# Fitting an antibody to a basic patch on a GYD domain protein

An arginine projects from a helix in the middle of our site, with lysines on either side and a small hydrophobic patch close by. It belongs to our target, a bacterial GYD domain-containing protein, and facing it is an antibody Fv. The structures and outcomes here are all computed from models of the interface, not measured.

Here is the target: MPIFMMFGKYTTEAMQGISPGRTEKAVRLIKANGGKVVSMYAVMGKHDLVFTLDFPDSESAFATSVALNQLTGITFTTSPVVEVEMFDRLIAKAKEI

And here is the starting design: VH: QVQLQESGPGLVKPSETLSLTCTVSGFSSSYYASHWVRQAPGKGLEWLGVIEDDGETKYNTPFTSRLTISVDTSKNQFSLKLSSVTAADTAVYYCAREEDYVILHWGQGTLVTVSS VL: EIVLTQSPDFQSVTPKEKVTITCRASQSVYENLHWYQQKPDQSPKLLIKHASELQSGIPSRFSGSGSGTDFTLTINSLEAEDAATYYCQQLGWYTATFGQGTKLEIK

The two are predicted to dock like this:
Amino acid sequence: MPIFMMFGKYTTEAMQGISPGRTEKAVRLIKANGGKVVSMYAVMGKHDLVFTLDFPDSESAFATSVALNQLTGITFTTSPVVEVEMFDRLIAKAKEI
Amino acid sequence: QVQLQESGPGLVKPSETLSLTCTVSGFSSSYYASHWVRQAPGKGLEWLGVIEDDGETKYNTPFTSRLTISVDTSKNQFSLKLSSVTAADTAVYYCAREEDYVILHWGQGTLVTVSS
Amino acid sequence: EIVLTQSPDFQSVTPKEKVTITCRASQSVYENLHWYQQKPDQSPKLLIKHASELQSGIPSRFSGSGSGTDFTLTINSLEAEDAATYYCQQLGWYTATFGQGTKLEIK
């Protein structure tokens, strides 16, 4: 399954609604859209949350990103990712052409 | 080890309200999504609805006007009320509980008969 | 509403044979499809979760496969105690649905 990283930033309003139950409901929503949670971290810096998720396709990841924003009020930026080894192979192959 | 037990009257008159309670024991600090499922005699399983740990409910479409699911966290209980019952509501009623986004734990079921 | 259609409705089988039961969803449920066994006068019992994951304590002769809309429960070497009714079930964000059931009898 393709891997996606979701970078979350709390809005001021979302900060007021922080609770442990929100995380459990977010996981249920991810799974309901075909996703699997690889990892979830609270982080310090530019973002507040980083999720690493598996989805069957980009449509599922997109639908989940929208649904999570609506459920939580957290702004998520979503990026498909590949491992660096795979990226290096893709670059090597592209240079052959 | 989560255990669930249904309780309530086994006989309800037509047009009245069917009321059941599910008592949950062996409770952990994990996710709380609690379901009601019924099975008419000789028929298949029919999902009625769910209540989540934040109190949000979702009901099977045919029951949205008659069904109420509620939770009493102080007693580790959740409840079913089905109004305006008819003979078609005669069934075994199961309470059940999710674990890891799957319905895993089931009560033993209680038969409710709707009859005059 | 997501409709789950099982096939067959009924099957009479000889012990030791392989049994296959199918479940088709009216729209994609991803891998959110589960299989339950129910014996007379008993509560349903979970066999397979998330399409293919064997539940703890369930014999390895049971297996599940599929994703999206087409799913299969397989019993590789039927035993007498496997006579029961089998249900597929999807669990979604808004609702859950059961298939109509497949009754399995021993010849």
């Amino acid at each position: 399954m393709p891997i996606f990283m979701m970078f979350g930033k709390y809005t001021t309003e979302a900060m007021q609604g922080i609770s442990p139950g929100r995380t459990e409901k977010a996981v249920r929503l991810i799974k309901a859209n075909g996703g699997k949670v690889v990892s979830m971290y609270a982080v310090m810096g530019k973002h507040d949350l980083v999720f690493t998720l598996d989805f069957p396709d980009s449509e599922s990841a997109f639908a989940t990103s929208v649904a999570l924003n609506q459920l939580t009020g957290i702004t998520f930026t979503t990026s498909p990712v590949v491992e660096v080894e795979m990226f290096d192979r893709l670059i090597a192959k592209a240079k052959e052409i | 080890q989560v255990q669930l037990q249904e309780s309530g009257p086994g006989l309800v008159k037509p047009s009245e309200t069917l009321s059941l309670t599910c008592t949950v024991s062996g409770f952990s600090s994990s996710y709380y999504a609690s379901h009601w499922v019924r099975q008419a005699p000789g028929k298949g399983l029919e999902w009625l609805g769910v209540i989540e740990d934040d109190g949000e409910t979702k009901y099977n479409t045919p029951f949205t006007s008659r069904l109420t699911i509620s939770v009493d966290t102080s007693k580790n209980q959740f409840s079913l009320k089905l109004s305006s019952v008819t003979a078609a509501d005669t069934a075994v009623y199961y309470c059940a509980r999710e674990e890891d986004y799957v319905i895993l734990h089931w009560g033993q079921g209680t038969l409710v008969t709707v009859s005059s | 509403e997501i409709v789950l259609t099982q096939s067959p409705d009924f099957q009479s089988v000889t012990p030791k044979e392989k049994v296959t039961i199918t479940c088709r969803a009216s729209q994609s449920v991803y891998e959110n499809l589960h299989w339950y066994q129910q014996k007379p006068d008993q509560s349903p019992k979970l066999l397979i979760k998330h399409a293919s994951e064997l539940q703890s304590g369930i014999p390895s002769r049971f297996s599940g496969s599929g994703s999206g809309t087409d799913f299969t429960l397989t019993i590789n070497s039927l035993e007498a105690e496997d006579a029961a009714t089998y249900y597929c079930q999807q669990l979604g964000w808004y609702t859950a649905t059961f298939g109509q059931g497949t009754k399995l009898e021993i010849k």

HC and LC mark the binder's heavy and light chains, each numbered sequentially; residues without a chain label are the target's.

Our arginine is R28. At the start it forms salt bridges with HC E52 and HC E98, while HC Y31, HC Y101 and LC W93 lie against it. Nearby, K25 meets three acids from CDR-H2. We compare each trial with the reference, the best design up to that point.

## The heavy chain at the rim

We begin with HC D100W, which reduces predicted binding. The aspartate only grazes K31, and the tryptophan finds no lasting partner. Perhaps a bulky ring fits poorly beside that lysine.

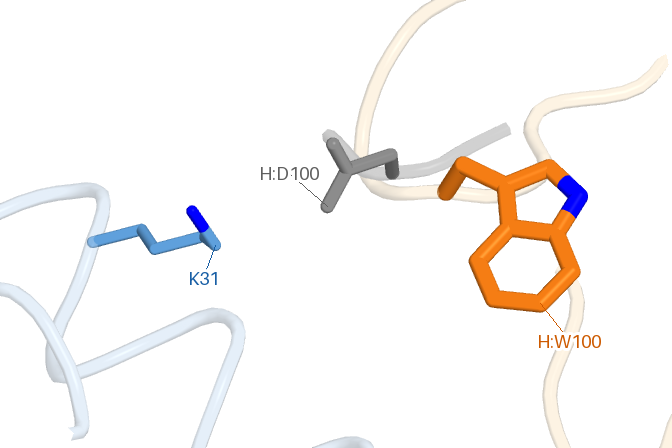
HC D100W beside target K31, with the old side chain gray, the new one orange and the target blue. Only one of the repeated predictions is pictured each time, with dashes for its possible hydrogen bonds; only those that persist from model to model count as bonds in the text.

Next to the reference, HC S30M is predicted to bind about equally well. Serine brushes E24 and methionine holds on to nothing, so little seems to be at stake. We keep the serine.

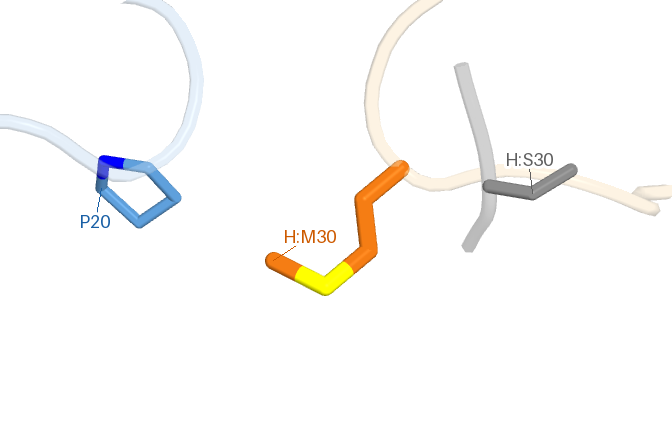
HC S30M with target P20.

For HC K58G, computed affinity improves over the reference. The lysine puts a positive charge close to R28, and glycine makes no contact, so the likely benefit is relief from repulsion. Around K25, a hydrogen bond from LC Y94 appears and the salt bridge from HC E56 drops out. This becomes our reference.

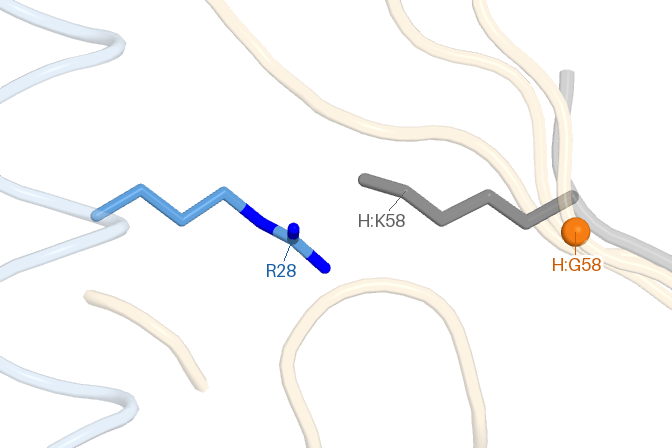
HC K58G with target R28.

## CDR-H3 and its neighbors along the helix

HC E98W is expected to bind far less avidly than the reference. The glutamate pairs with R28, and with tryptophan there the complex cannot be placed reliably. Lost charge and added bulk could both be responsible.

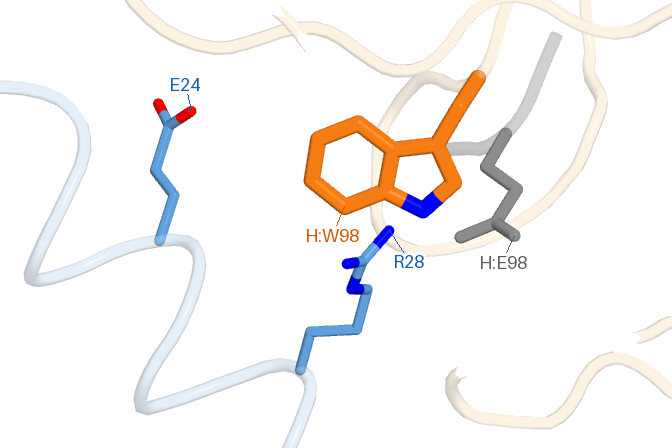
HC E98W with target E24 and R28.

Now we model HC Y101T with LC Y30L/G92S, and the combination appears to impair binding severely. In the reference, HC Y101 covers R28, K31 and A32, LC Y30 rests on N33, G34 and P56, and LC G92 skims R28. The variant gives no trustworthy structure, and we cannot divide the blame.

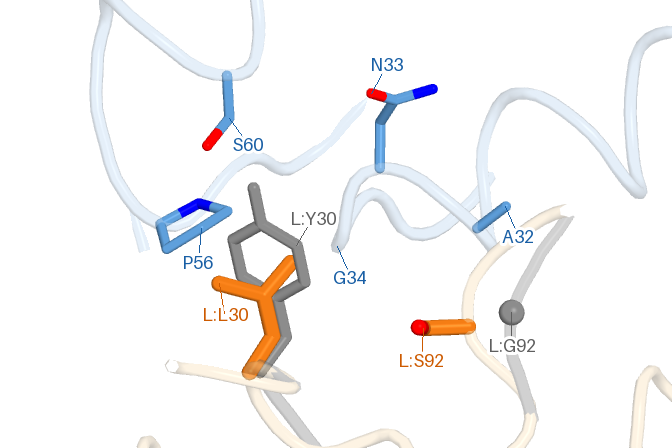
LC Y30L/G92S, laid onto the reference pose, with target A32, N33, G34, P56 and S60.

If we apply HC Y101Q alone, predicted binding falls sharply. Glutamine still reaches R28 and K31, but trades A32 for V27. That suggests reach is not enough: tyrosine offers a broad, flat face to the carbon chains of those basic residues while also covering the alanine.

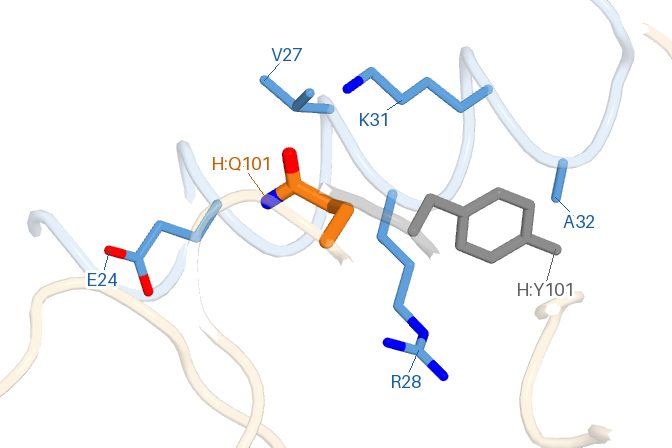
HC Y101Q with target V27, R28, K31 and A32.

With HC D100N, modelled binding is maintained. In the current reference the aspartate forms a salt bridge with K31, which asparagine reduces to a glancing touch. Either that bridge is worth little, or new CDR-H1 contacts offset its loss. The reference stands.

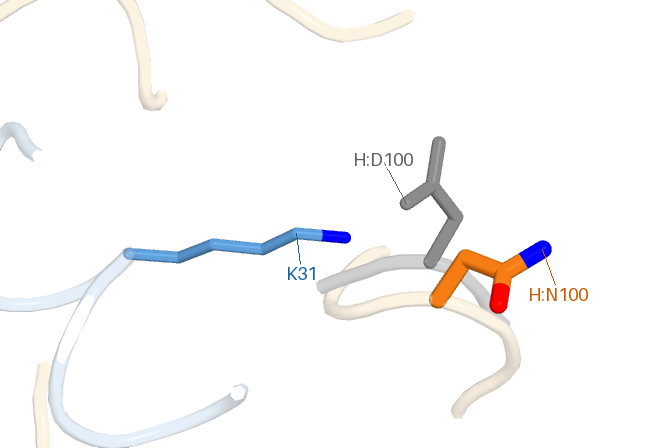
HC D100N with target K31.

Compared with the reference, HC E52S/E98D/Y101K is predicted to bind far worse. It removes an acid serving K25 and R28, shortens another serving R28, and puts a positive charge where tyrosine lies against R28 and K31. Any of these could hurt, and there is no dependable pose to inspect.

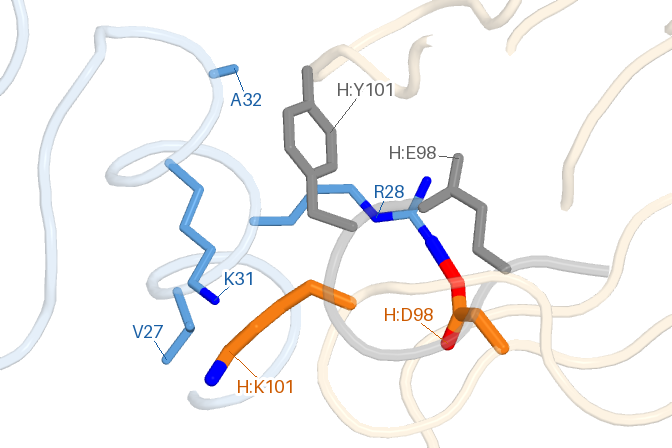
HC E98D/Y101K with target V27, R28, K31 and A32.

## Around K25

For LC W93S, computed affinity is diminished. Tryptophan spreads over K25, R28, L29 and A32, whereas serine keeps only the backbone hydrogen bond to R28. Since that bond survives, the lost ring surface is the probable cause.

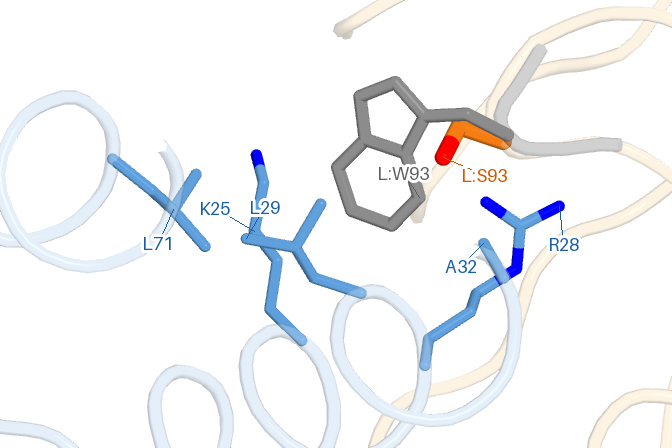
LC W93S with target K25, R28, L29, A32 and L71.

HC D54E is expected to bind about as well as the reference. Either acid pairs with K25, whose flexible side chain presumably accommodates the extra carbon. Elsewhere, CDR-H1 gains contacts and HC E52 loses its bridge to R28. We stay with aspartate.

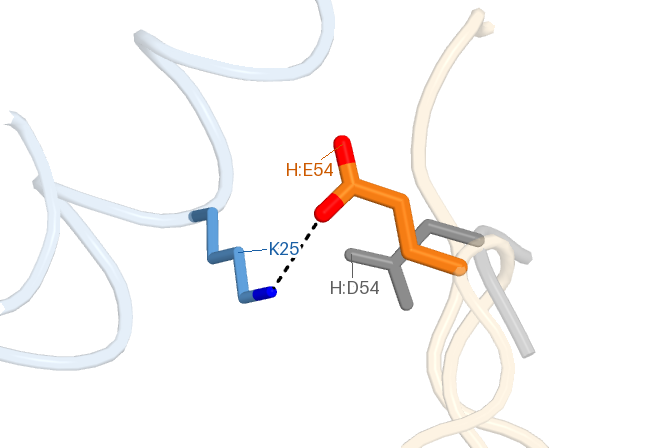
HC D54E with target K25.

When we model LC Y94E, binding appears unaffected. The tyrosine's hydrogen bond to K25 disappears, and glutamate finds no steady partner despite the basic surface. Simply adding an acid does not seem to help, and we leave it out.

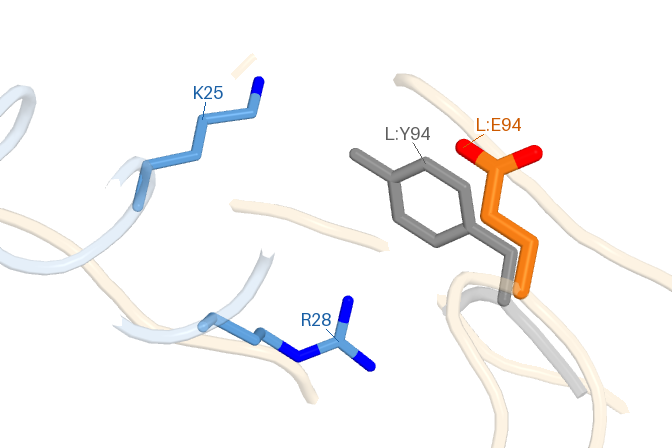
LC Y94E with target K25 and R28.

## The flanking loops and the helix between them

If we apply HC S30H, predicted binding stays flat. Where serine hardly reaches E24, histidine leans on P20 and makes a backbone hydrogen bond to E24. The added contacts bring no clear benefit, so the reference is unchanged.

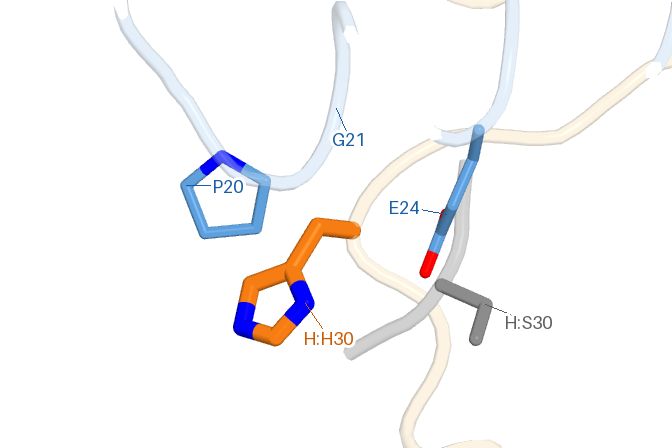
HC S30H, with the old binder laid onto the new pose, near target P20, G21 and E24.

With HC S30R/E52S and LC Y30L, modelled binding is reduced. HC R30 gains a salt bridge to E24, but HC S52 gives up the bridges to K25 and R28. LC L30 keeps only N33 of the tyrosine's three partners, and LC E31 lets go of K36. Together, the losses apparently outweigh the gains.

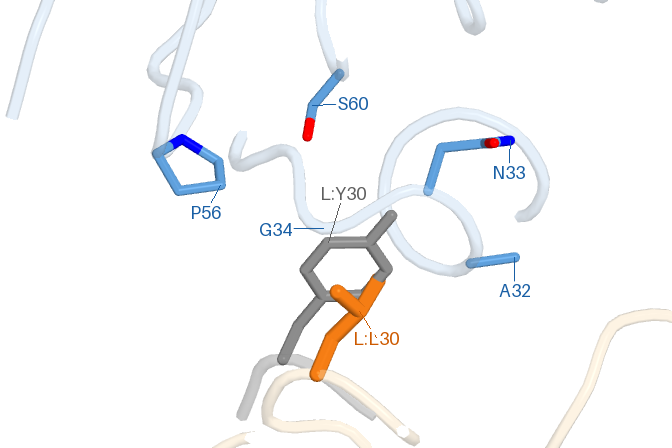
LC Y30L with target A32, N33, G34, P56 and S60.

Next to the reference, LC Y94H is predicted to bind better. Histidine forfeits the hydrogen bond to K25 and just brushes R28, while CDR-H1 gains hydrogen bonds to E24 and the G21 backbone. Those same bonds accompany HC D54E without benefit, so the contacts do not fully explain the result. We carry this replacement forward.

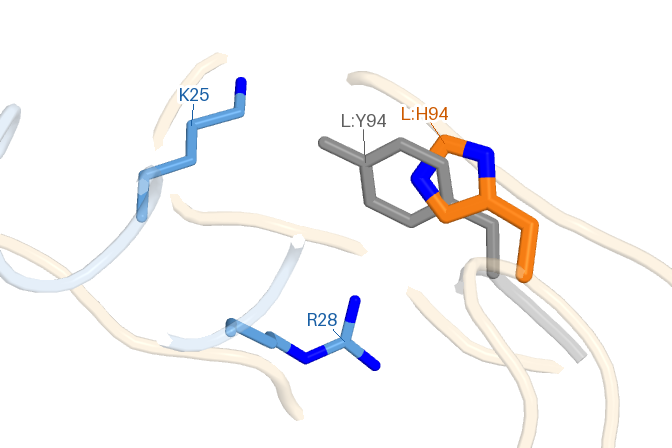
LC Y94H with target K25 and R28.

For HC Y31A/E52D/Y101W, computed affinity is greatly diminished. HC Y31 spans G21, E24, K25 and R28, and alanine leaves only a faint touch on E24. HC D52 still pairs with K25, while HC W101 trades A32 for V27, as glutamine does. Lost aromatic coverage is a plausible cause, though no replacement is isolated here.

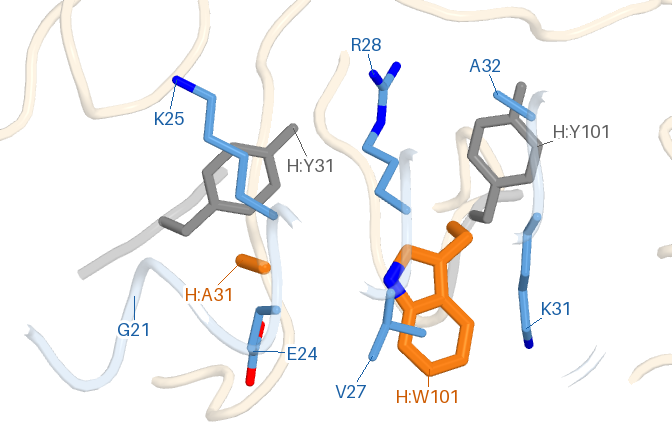
HC Y31A/Y101W with target G21, E24, K25, V27, R28, K31 and A32.

HC E52D/D100N with LC W93F is expected to bind less avidly than the reference. HC D52 keeps the K25 bridge, but HC N100 leaves K31, and the smaller ring of LC F93 misses A32. Because HC D100N is tolerated alone in an earlier reference, suspicion leans toward the other two.

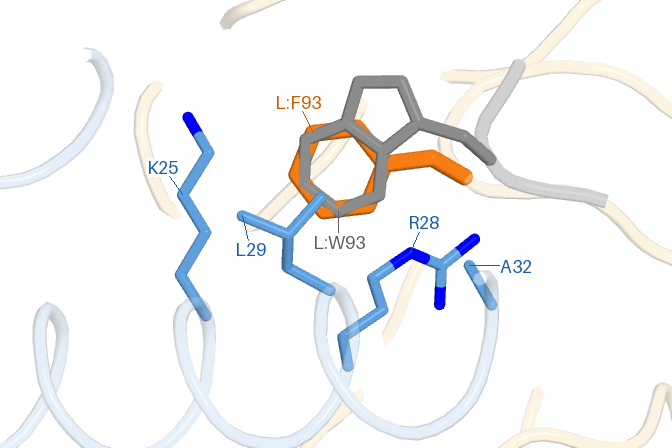
LC W93F with target K25, R28, L29 and A32.

Here we model HC S30N/D53S/E56D, and it appears to enhance binding. HC N30 rests on P20 in place of serine's hydrogen bond to the G21 backbone. HC position 53 has no steady contact before or after, and HC D56 preserves a K25 salt bridge that the reference has regained. HC A33 also settles against R28. The credit belongs to the set, which we keep.

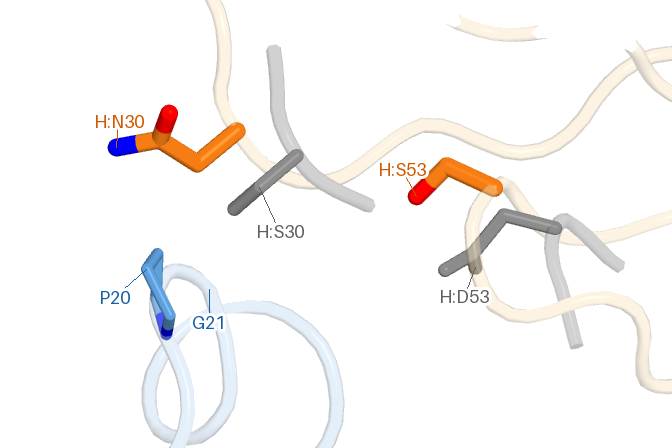
HC S30N/D53S with target P20 and G21.

## The whole interface

The best design carries HC S30N/D53S/E56D/K58G and LC Y94H, and its predicted binding is far better than that of the start.

Here is its sequence: VH: QVQLQESGPGLVKPSETLSLTCTVSGFSSNYYASHWVRQAPGKGLEWLGVIESDGDTGYNTPFTSRLTISVDTSKNQFSLKLSSVTAADTAVYYCAREEDYVILHWGQGTLVTVSS VL: EIVLTQSPDFQSVTPKEKVTITCRASQSVYENLHWYQQKPDQSPKLLIKHASELQSGIPSRFSGSGSGTDFTLTINSLEAEDAATYYCQQLGWHTATFGQGTKLEIK

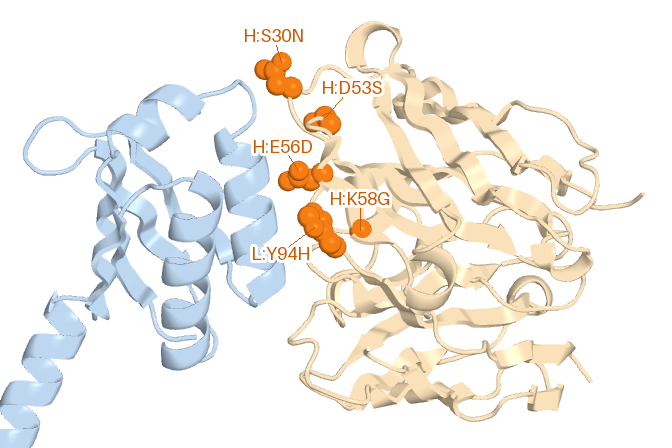
The final complex, with the target pale blue, the binder pale orange and side chains that differ from the start as orange spheres.

So what does this target want? The predictions favor acids placed to meet its basic residues: HC E98 at R28, and HC positions 52, 54 and 56 around K25. Either acid serves at HC 54, and the bridge from HC D100 to K31 looks dispensable.

They also favor aromatic faces along the helix. The evidence is clearest for tyrosine at HC 101 and tryptophan at LC 93, both covering R28 and A32. The case for HC Y31, LC Y30 and glutamate at HC 52 rests on combined replacements.

At the edges, HC 30 accepts varied side chains, and histidine is the preferred residue among those tried at LC 94. The predictions discourage a positive charge beside R28, tryptophan in place of the CDR-H3 acids, and small or flexible substitutes for the central rings.